Researcher: The target is a gamma-glutamylcyclotransferase family protein from Galdieria, possibly one domain of it: MFVFVYGTLKRGFPNHEFMKGIFESQAVTLESYPLVVGTPMAVPFLLPFPSRGKRVKGELYKVDSTQLEYLDDFEAVQQGLYFRDSIHVEKLFEEPKQKTIVQSWAYFRGETGPSWASDCSCAQLFDNEHLEEYTLDKVKYFVPRSQR

The starting design is a 64-residue minibinder: NLIKKMEAKIKLAKLLLKERKSGSSALAKRYFQRAYKRFLKKANMDNPKNRKLLKELEELIKKM

Here is the predicted structure of the unmutated complex.
């Protein structure tokens, strides 16, 4: 199974130490999605509205079912912060020409979540800037979970 | 707060339908269907404003 991550679980980002599975490649979503940063915590969210926003850059990891359950808990799926759904991503290689598209899990903004997320609904976030990538310059405003 | 959040979802659904770029999107439709079910469970349906909002969202979902 694959999971696509676009935020703080990426290599060199604050939560990468909690990432599970084996790094496969950099990747980009086949369809466009809104990638937005929620305020004030600077948390990145992918919104469940295909053909809006941009093709989102991120990282693809190979995971088993146990690792996927861990990630669901980490992303607070049961609390409604994120939900997991299937997307298509294109693997990014240094090697030219051959387009490799795989099916992958990704985490989208849910409807609820912990109290700090009450101002970060999909409808409110849709008006934020739609990013191609959550970059390291965005991370300087990121508030880790321990400080929320 | 519940009414304000539903009005925002209806506004978004209208925007997405008006600015269609491709065929139907099952992911977006599922999002609004979940929103519909949640509002039906939590809102006071004796309030005519809530019934109107629910019906408006239902009609938008059918167009998706």
């Amino acid at each position: 199974m694959f999971v696509f991550v676009y935020g703080t679980l990426k290599r060199g980002f604050p939560n990468h130490e909690f990432m599970k599975g084996i790094f496969e490649s950099q990747a980009v979503t086949l369809e466009s999605y809104p990638l937005v940063v929620g305020t004030p915590m600077a948390v990145p969210f992918l919104l469940p509205f295909p053909s809006r926003g941009k093709r989102v850059k991120g990282e693809l990891y190979k995971v088993d079912s146990t690792q996927l359950e861990y990630l669901d808990d980490f992303e607070a799926v049961q609390q409604g912060l994120y939900f997991r759904d299937s997307i298509h991503v294109e693997k990014l290689f240094e090697e030219p020409k051959q387009k490799t598209i795989v099916q992958s899990w990704a985490y989208f903004r849910g409807e609820t979540g912990p109290s700090w997320a009450s101002d970060c609904s999909c409808a409110q976030l849709f008006d934020n800037e739609h990013l191609e990538e959550y970059t390291l310059d965005k991370v300087k405003y990121f508030v880790p979970r321990s400080q929320r | 707060n519940l009414i304000k959040k539903m009005e925002a979802k209806i506004k978004l659904a209208k925007l997405l339908l008006k600015e269609r770029k491709s065929g139907s999107s099952a992911l977006a439709k599922r999002y609004f269907q979940r929103a519909y079910k949640r509002f039906l469970k939590k809102a006071n349906m004796d309030n005519p404003k809530n019934r109107k909002l629910l019906k408006e969202l239902e009609e938008l979902i059918k167009k998706m």

How does it sit?

Modeller: All structures and binding effects here are computed, and none is measured. The binder's first helix lays L12, L15 and L16 on a patch formed by target F49, R52, A123 and F126. From its second helix, L27 rests on target P48, P50, F83, D85 and F108, Y31 lies against target P48, F49 and C122, and R30 forms a salt bridge with target D85.

Researcher: Replacements are always in the binder. What about K4E with L16F?

Modeller: K4 has no stable contact, while L16 touches target F49, R52 and F126, with a backbone hydrogen bond to R52. This candidate is inferior by the score. F16 keeps only F49, so the ring may fit poorly in these surroundings, though the two replacements cannot be separated.

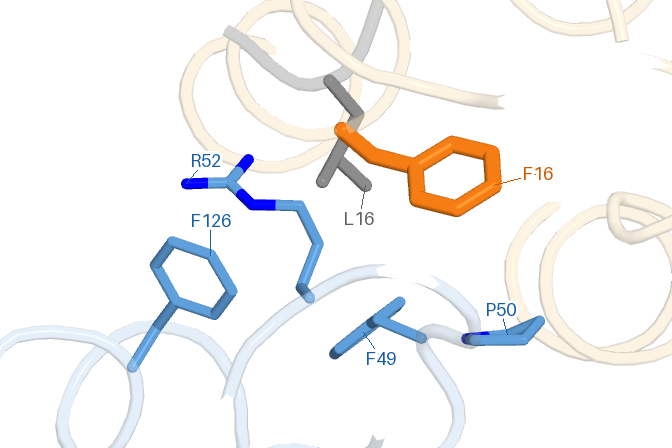
L16F beside target F49, P50, R52 and F126, with the old side chain gray, the new one orange and target residues blue. Here and below, any dashes link polar atoms that lie close in one sampled model; a bond that most other predictions lack is treated as absent in the text.

Researcher: And L16E with R34Y?

Modeller: L16 sits as before, and R34 leans on target F83. Computed binding goes down sharply, and no reliable pose emerges. Burying a charged glutamate against two phenylalanines is a plausible cost.

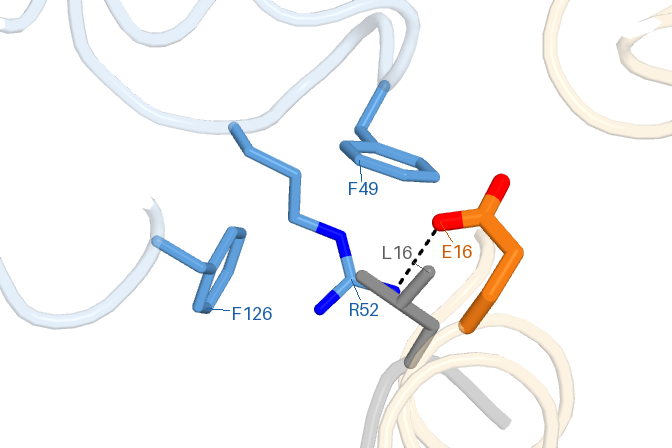
L16E with target F49, R52 and F126.

Researcher: What do L12V, L15Y and Y31L do together?

Modeller: L12 contacts target F49, A123 and F126, L15 contacts F126, and Y31 covers P48, F49 and C122. The predicted effect is strongly negative, and the binder's placement becomes uncertain. Shortening two side chains around target F49 may leave it poorly covered.

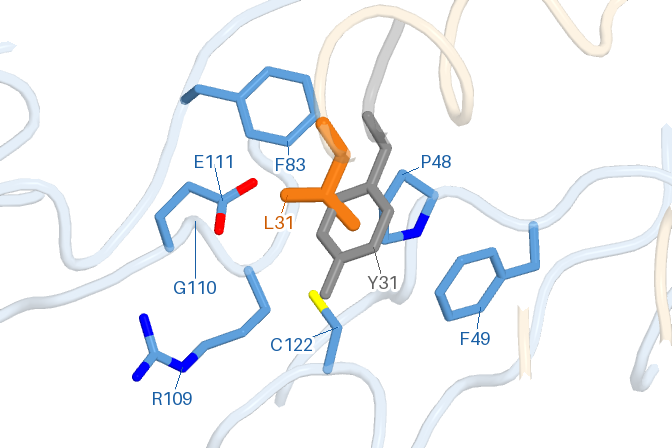
Y31L with target P48, F49, F83, R109, G110, E111 and C122.

Researcher: Suppose L16F is paired with A28I.

Modeller: L16 lies on target F49, R52 and F126, and A28 only grazes P48, F49 and P50. The pair is predicted to be beneficial and becomes the baseline. F16 now keeps all three neighbours, while I28 packs against target F49 and P50. Since L16F fared differently beside K4E, context seems to matter: isoleucine may fill a hydrophobic gap and help seat the ring.

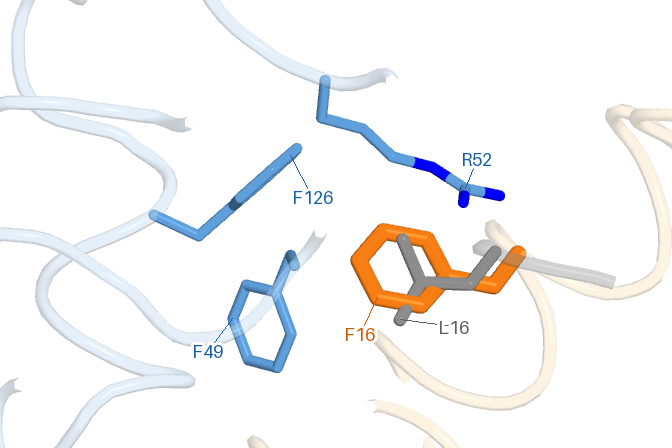
L16F with target F49, R52 and F126.

Researcher: How about K9A, E19D and S25Q?

Modeller: In this baseline, K9 touches target A123 and pairs with E111, E19 pairs with target R52, and S25 has no lasting contact. The candidate is superior by the score, so all three carry forward. A9 and Q25 merely brush the target, D19 makes a backbone hydrogen bond to target R52, and binder S22 gains one to target S51. Binder A8 also meets target Q124. A closer fit may outweigh the two lost salt bridges.

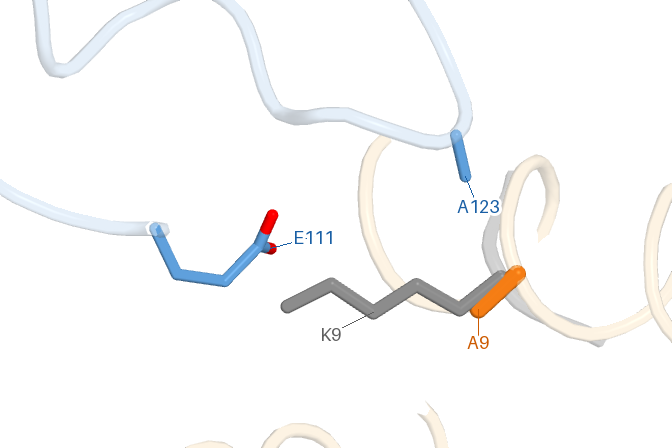
K9A with target E111 and A123.

Researcher: What happens with A8D and K11Y?

Modeller: A8 sits against target A123 and Q124, and K11 forms a salt bridge with target D127. Computed binding goes down. D8 retains only A123, Y11 finds no steady partner, and binder Y31 loses a hydrogen bond to the target A123 backbone. Aspartate may suit this close contact poorly, and the lost charge pair could contribute.

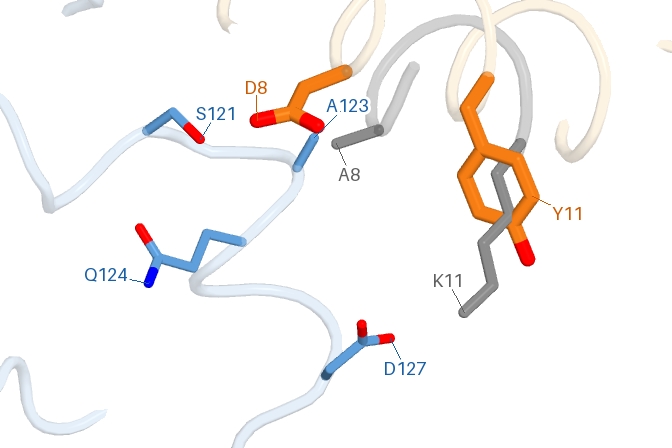
A8D and K11Y with target S121, A123, Q124 and D127.

Researcher: And L2I with K5Q?

Modeller: L2 has no regular target contact, and K5 hydrogen-bonds to the backbone of target S118. The predicted effect is negative. Q5 keeps that bond and I2 stays off the target, so the contacts offer no explanation.

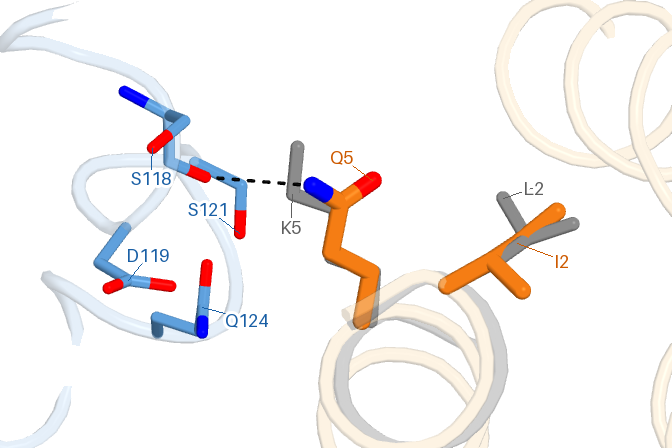
K5Q and L2I with target S118, D119, S121 and Q124.

Researcher: What if K5Q comes with K4E and A26K?

Modeller: K5 has its bond to target S118, K4 skims target Q124, and A26 has no consistent partner. This combination is predicted to be about neutral, and the baseline stays. Q5 keeps the bond and adds target S121, while E4 and K26 engage no more than their predecessors, which fits a small effect.

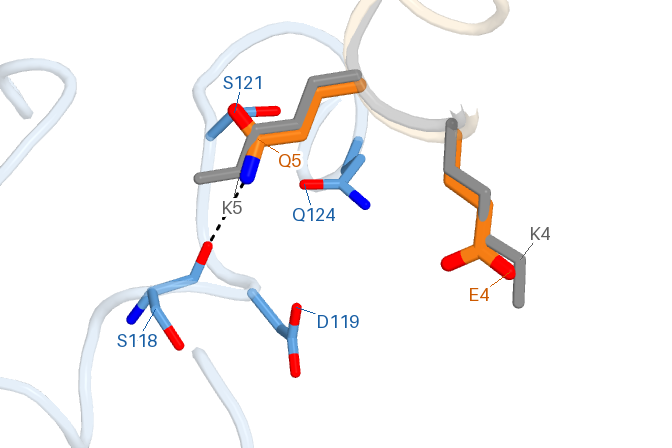
K5Q and K4E with target S118, D119, S121 and Q124.

Researcher: How does A8F with S22E fare?

Modeller: A8 rests on target A123 and Q124, and S22 has its backbone hydrogen bond to target S51. The candidate is far inferior by the score. F8 reaches target F49, A123 and F126, but binder L12 loses the latter two and K11 its salt bridge. E22 hardly meets S51. The ring seems to displace an existing contact residue, though the loop change may also cost something.

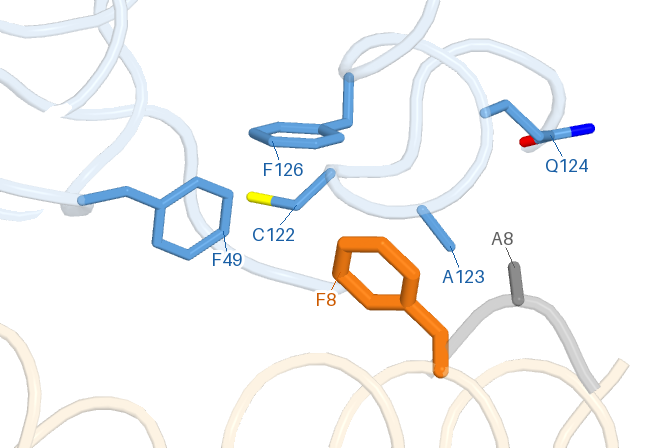
A8F with target F49, C122, A123, Q124 and F126.

Researcher: What about F16P and K21M?

Modeller: F16 covers target F49, R52 and F126. K21 lies along target S51 and R52, close to the arginine's like charge. The pair is predicted to be highly deleterious, with no dependable pose. Proline removes the ring and cannot donate a helical backbone hydrogen bond, which could swamp any relief of repulsion.

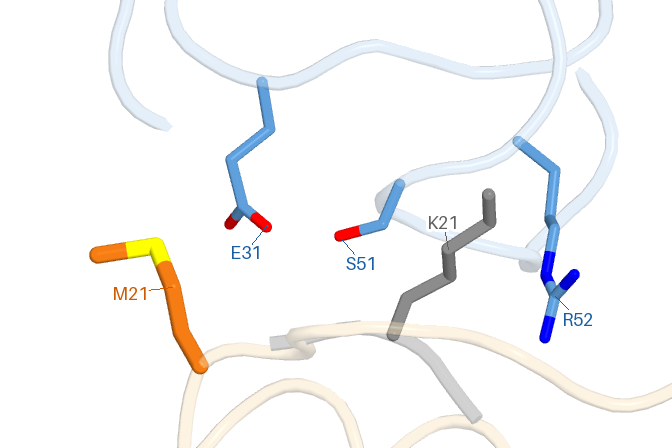
K21M, laid onto the baseline's pose, with target E31, S51 and R52.

Researcher: And K4V, R30Y and R38K?

Modeller: K4 grazes target Q124, while R30 and R38 form salt bridges with target D85 and E111, respectively. Computed binding goes down. V4 still only grazes, Y30 has no stable partner, and K38 shifts to target T112. Losing both charge pairs is the likely reason.

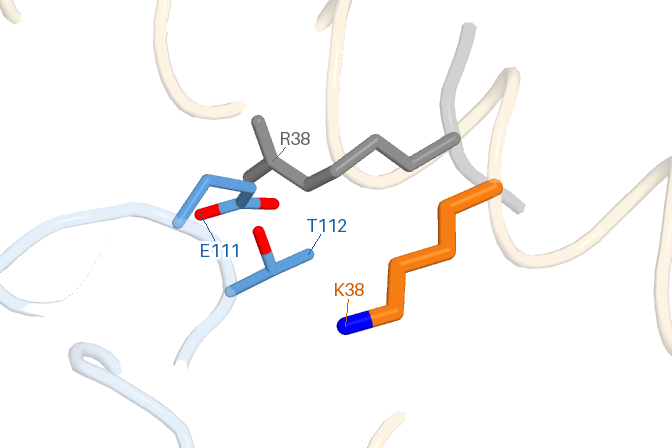
R38K with target E111 and T112.

Researcher: What comes of I3E with K4E?

Modeller: I3 makes no lasting contact, and K4 just brushes target Q124. The predicted effect is positive, and this becomes the baseline. Neither glutamate adds a contact, and binder K11 loses its salt bridge to target D127, so the interface does not explain the gain. Acidic residues can stabilize a helix's amino end, but K4E also appeared in candidates that did not improve.

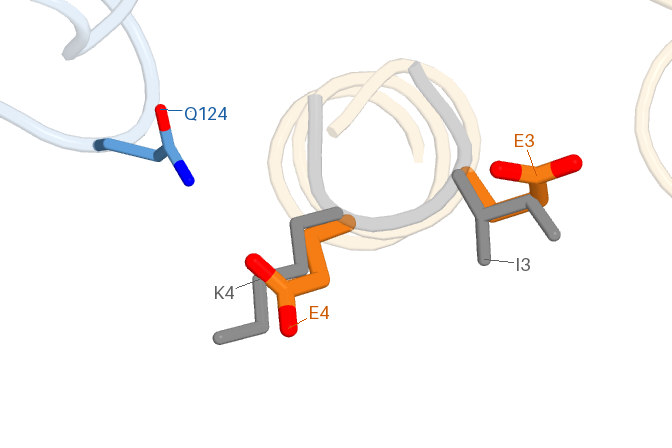
K4E and I3E with target Q124.

Researcher: How about L27I and R34Y?

Modeller: L27 nestles among target P48, P50, F83 and F108, and R34 now has no steady contact. This candidate is inferior by the score. Y34 picks up target E111 and T112, but I27 loses F108, and binder Y31 stops packing against target A123. Isoleucine branches nearer the backbone and may not reach as leucine does.

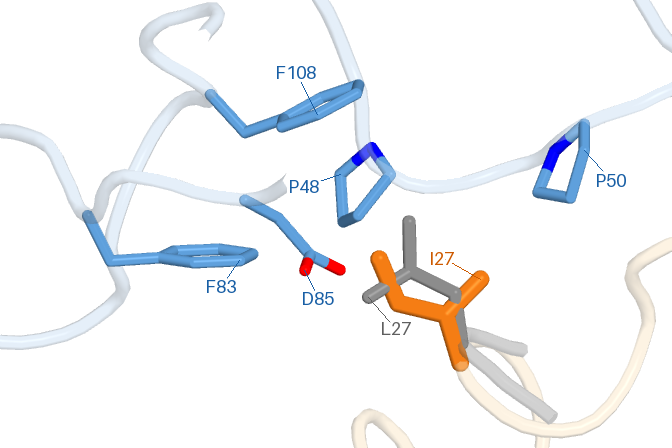
L27I with target P48, P50, F83, D85 and F108.

Researcher: What about A8M with F16W?

Modeller: A8 touches target A123 and Q124, and F16 touches F49, R52 and F126. Computed binding goes down steeply. M8 keeps the same neighbours, W16 trades target F126 for P50, and binder L27 loses P50. The added bulk at either position may shift the helices.

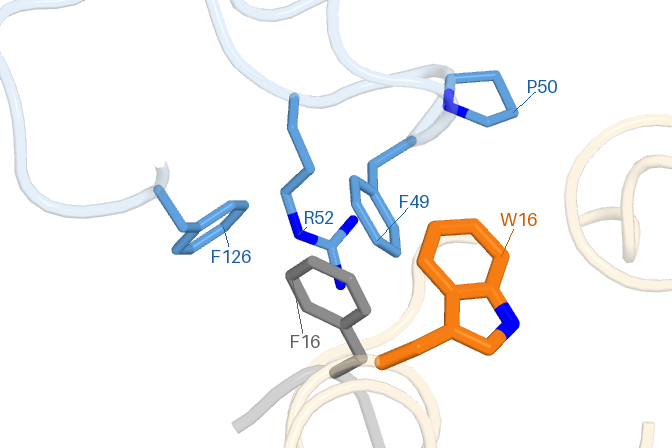
F16W with target F49, P50, R52 and F126.

Researcher: And A8L, D19E and L27F?

Modeller: A8 sits on target A123 and Q124, D19 has its backbone bond to R52, and L27 occupies the site between P48, P50, F83 and F108. The set is predicted to be strongly deleterious, and the pose is unresolved. All three side chains grow, so crowding is plausible, especially at 8 and 27.

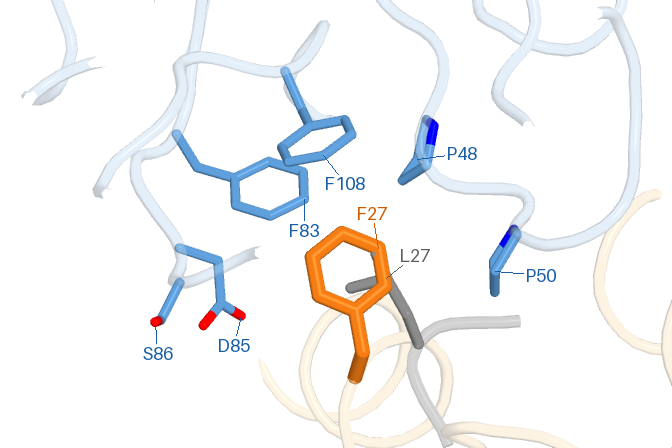
L27F with target P48, P50, F83, D85, S86 and F108.

Researcher: What do L12A, I28M and Y31Q do?

Modeller: All three original residues touch target F49. L12 also meets A123 and F126, I28 meets P50, and Y31 meets E111, C122 and A123, hydrogen-bonding to the A123 backbone. The predicted effect is large and negative, leaving no trustworthy pose. Much of the hydrophobic cover over F49 is probably gone.

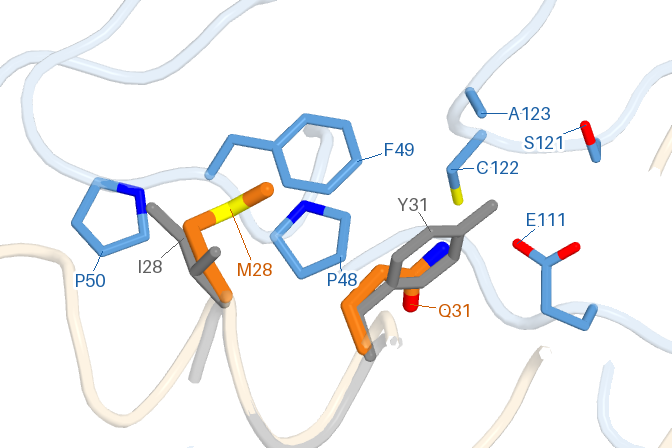
Y31Q and I28M, laid onto the baseline's pose, with target P48, F49, P50, E111, S121, C122 and A123.

Researcher: And L15M with Y31I?

Modeller: L15 skims target F126, and Y31 has those same contacts and its hydrogen bond. The candidate is markedly inferior by the score. M15 packs against F126, but I31 touches target P48, F49 and F83, giving up E111, C122 and A123. Isoleucine lacks tyrosine's reach and hydroxyl, which likely matters here.

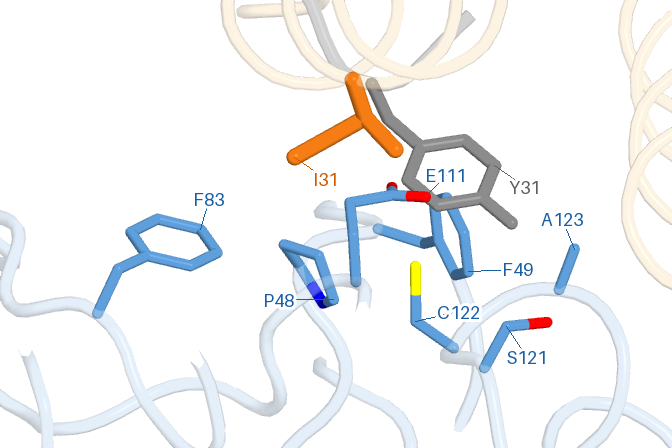
Y31I with target P48, F49, F83, E111, S121, C122 and A123.

Researcher: Which design is best overall?

Modeller: The one carrying I3E, K4E, K9A, L16F, E19D, S25Q and A28I: NLEEKMEAAIKLAKLFLKDRKSGSQALIKRYFQRAYKRFLKKANMDNPKNRKLLKELEELIKKM

It is far superior to the start by the score, and its interface is predicted with confidence.

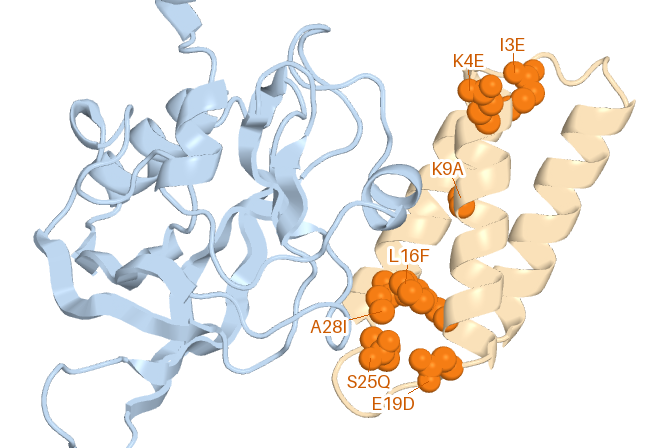
The final complex, with the target pale blue, the binder pale orange and side chains that differ from the start as orange spheres.

Researcher: What does this target want from a binder?

Modeller: Replacements always came in groups, so single-position lessons are inferences. The predictions favor hydrophobic cover around target F49, supplied by binder L12, F16, I28 and Y31, with F16 appearing to work best alongside I28. At 31 they favor tyrosine, which both packs and hydrogen-bonds to target A123. They also favor leucine at 27 against target P48, P50, F83 and F108, and a small alanine at 8 against A123 and Q124. Around that core, binder D19 and S22 make backbone hydrogen bonds to target R52 and S51, and arginines at 30 and 38 meet the acidic target D85 and E111.

The changes to avoid, by these predictions, are bulk or charge at binder position 8, shorter side chains at 12, glutamate, proline or tryptophan at 16, isoleucine or phenylalanine at 27, and loss of the tyrosine at 31.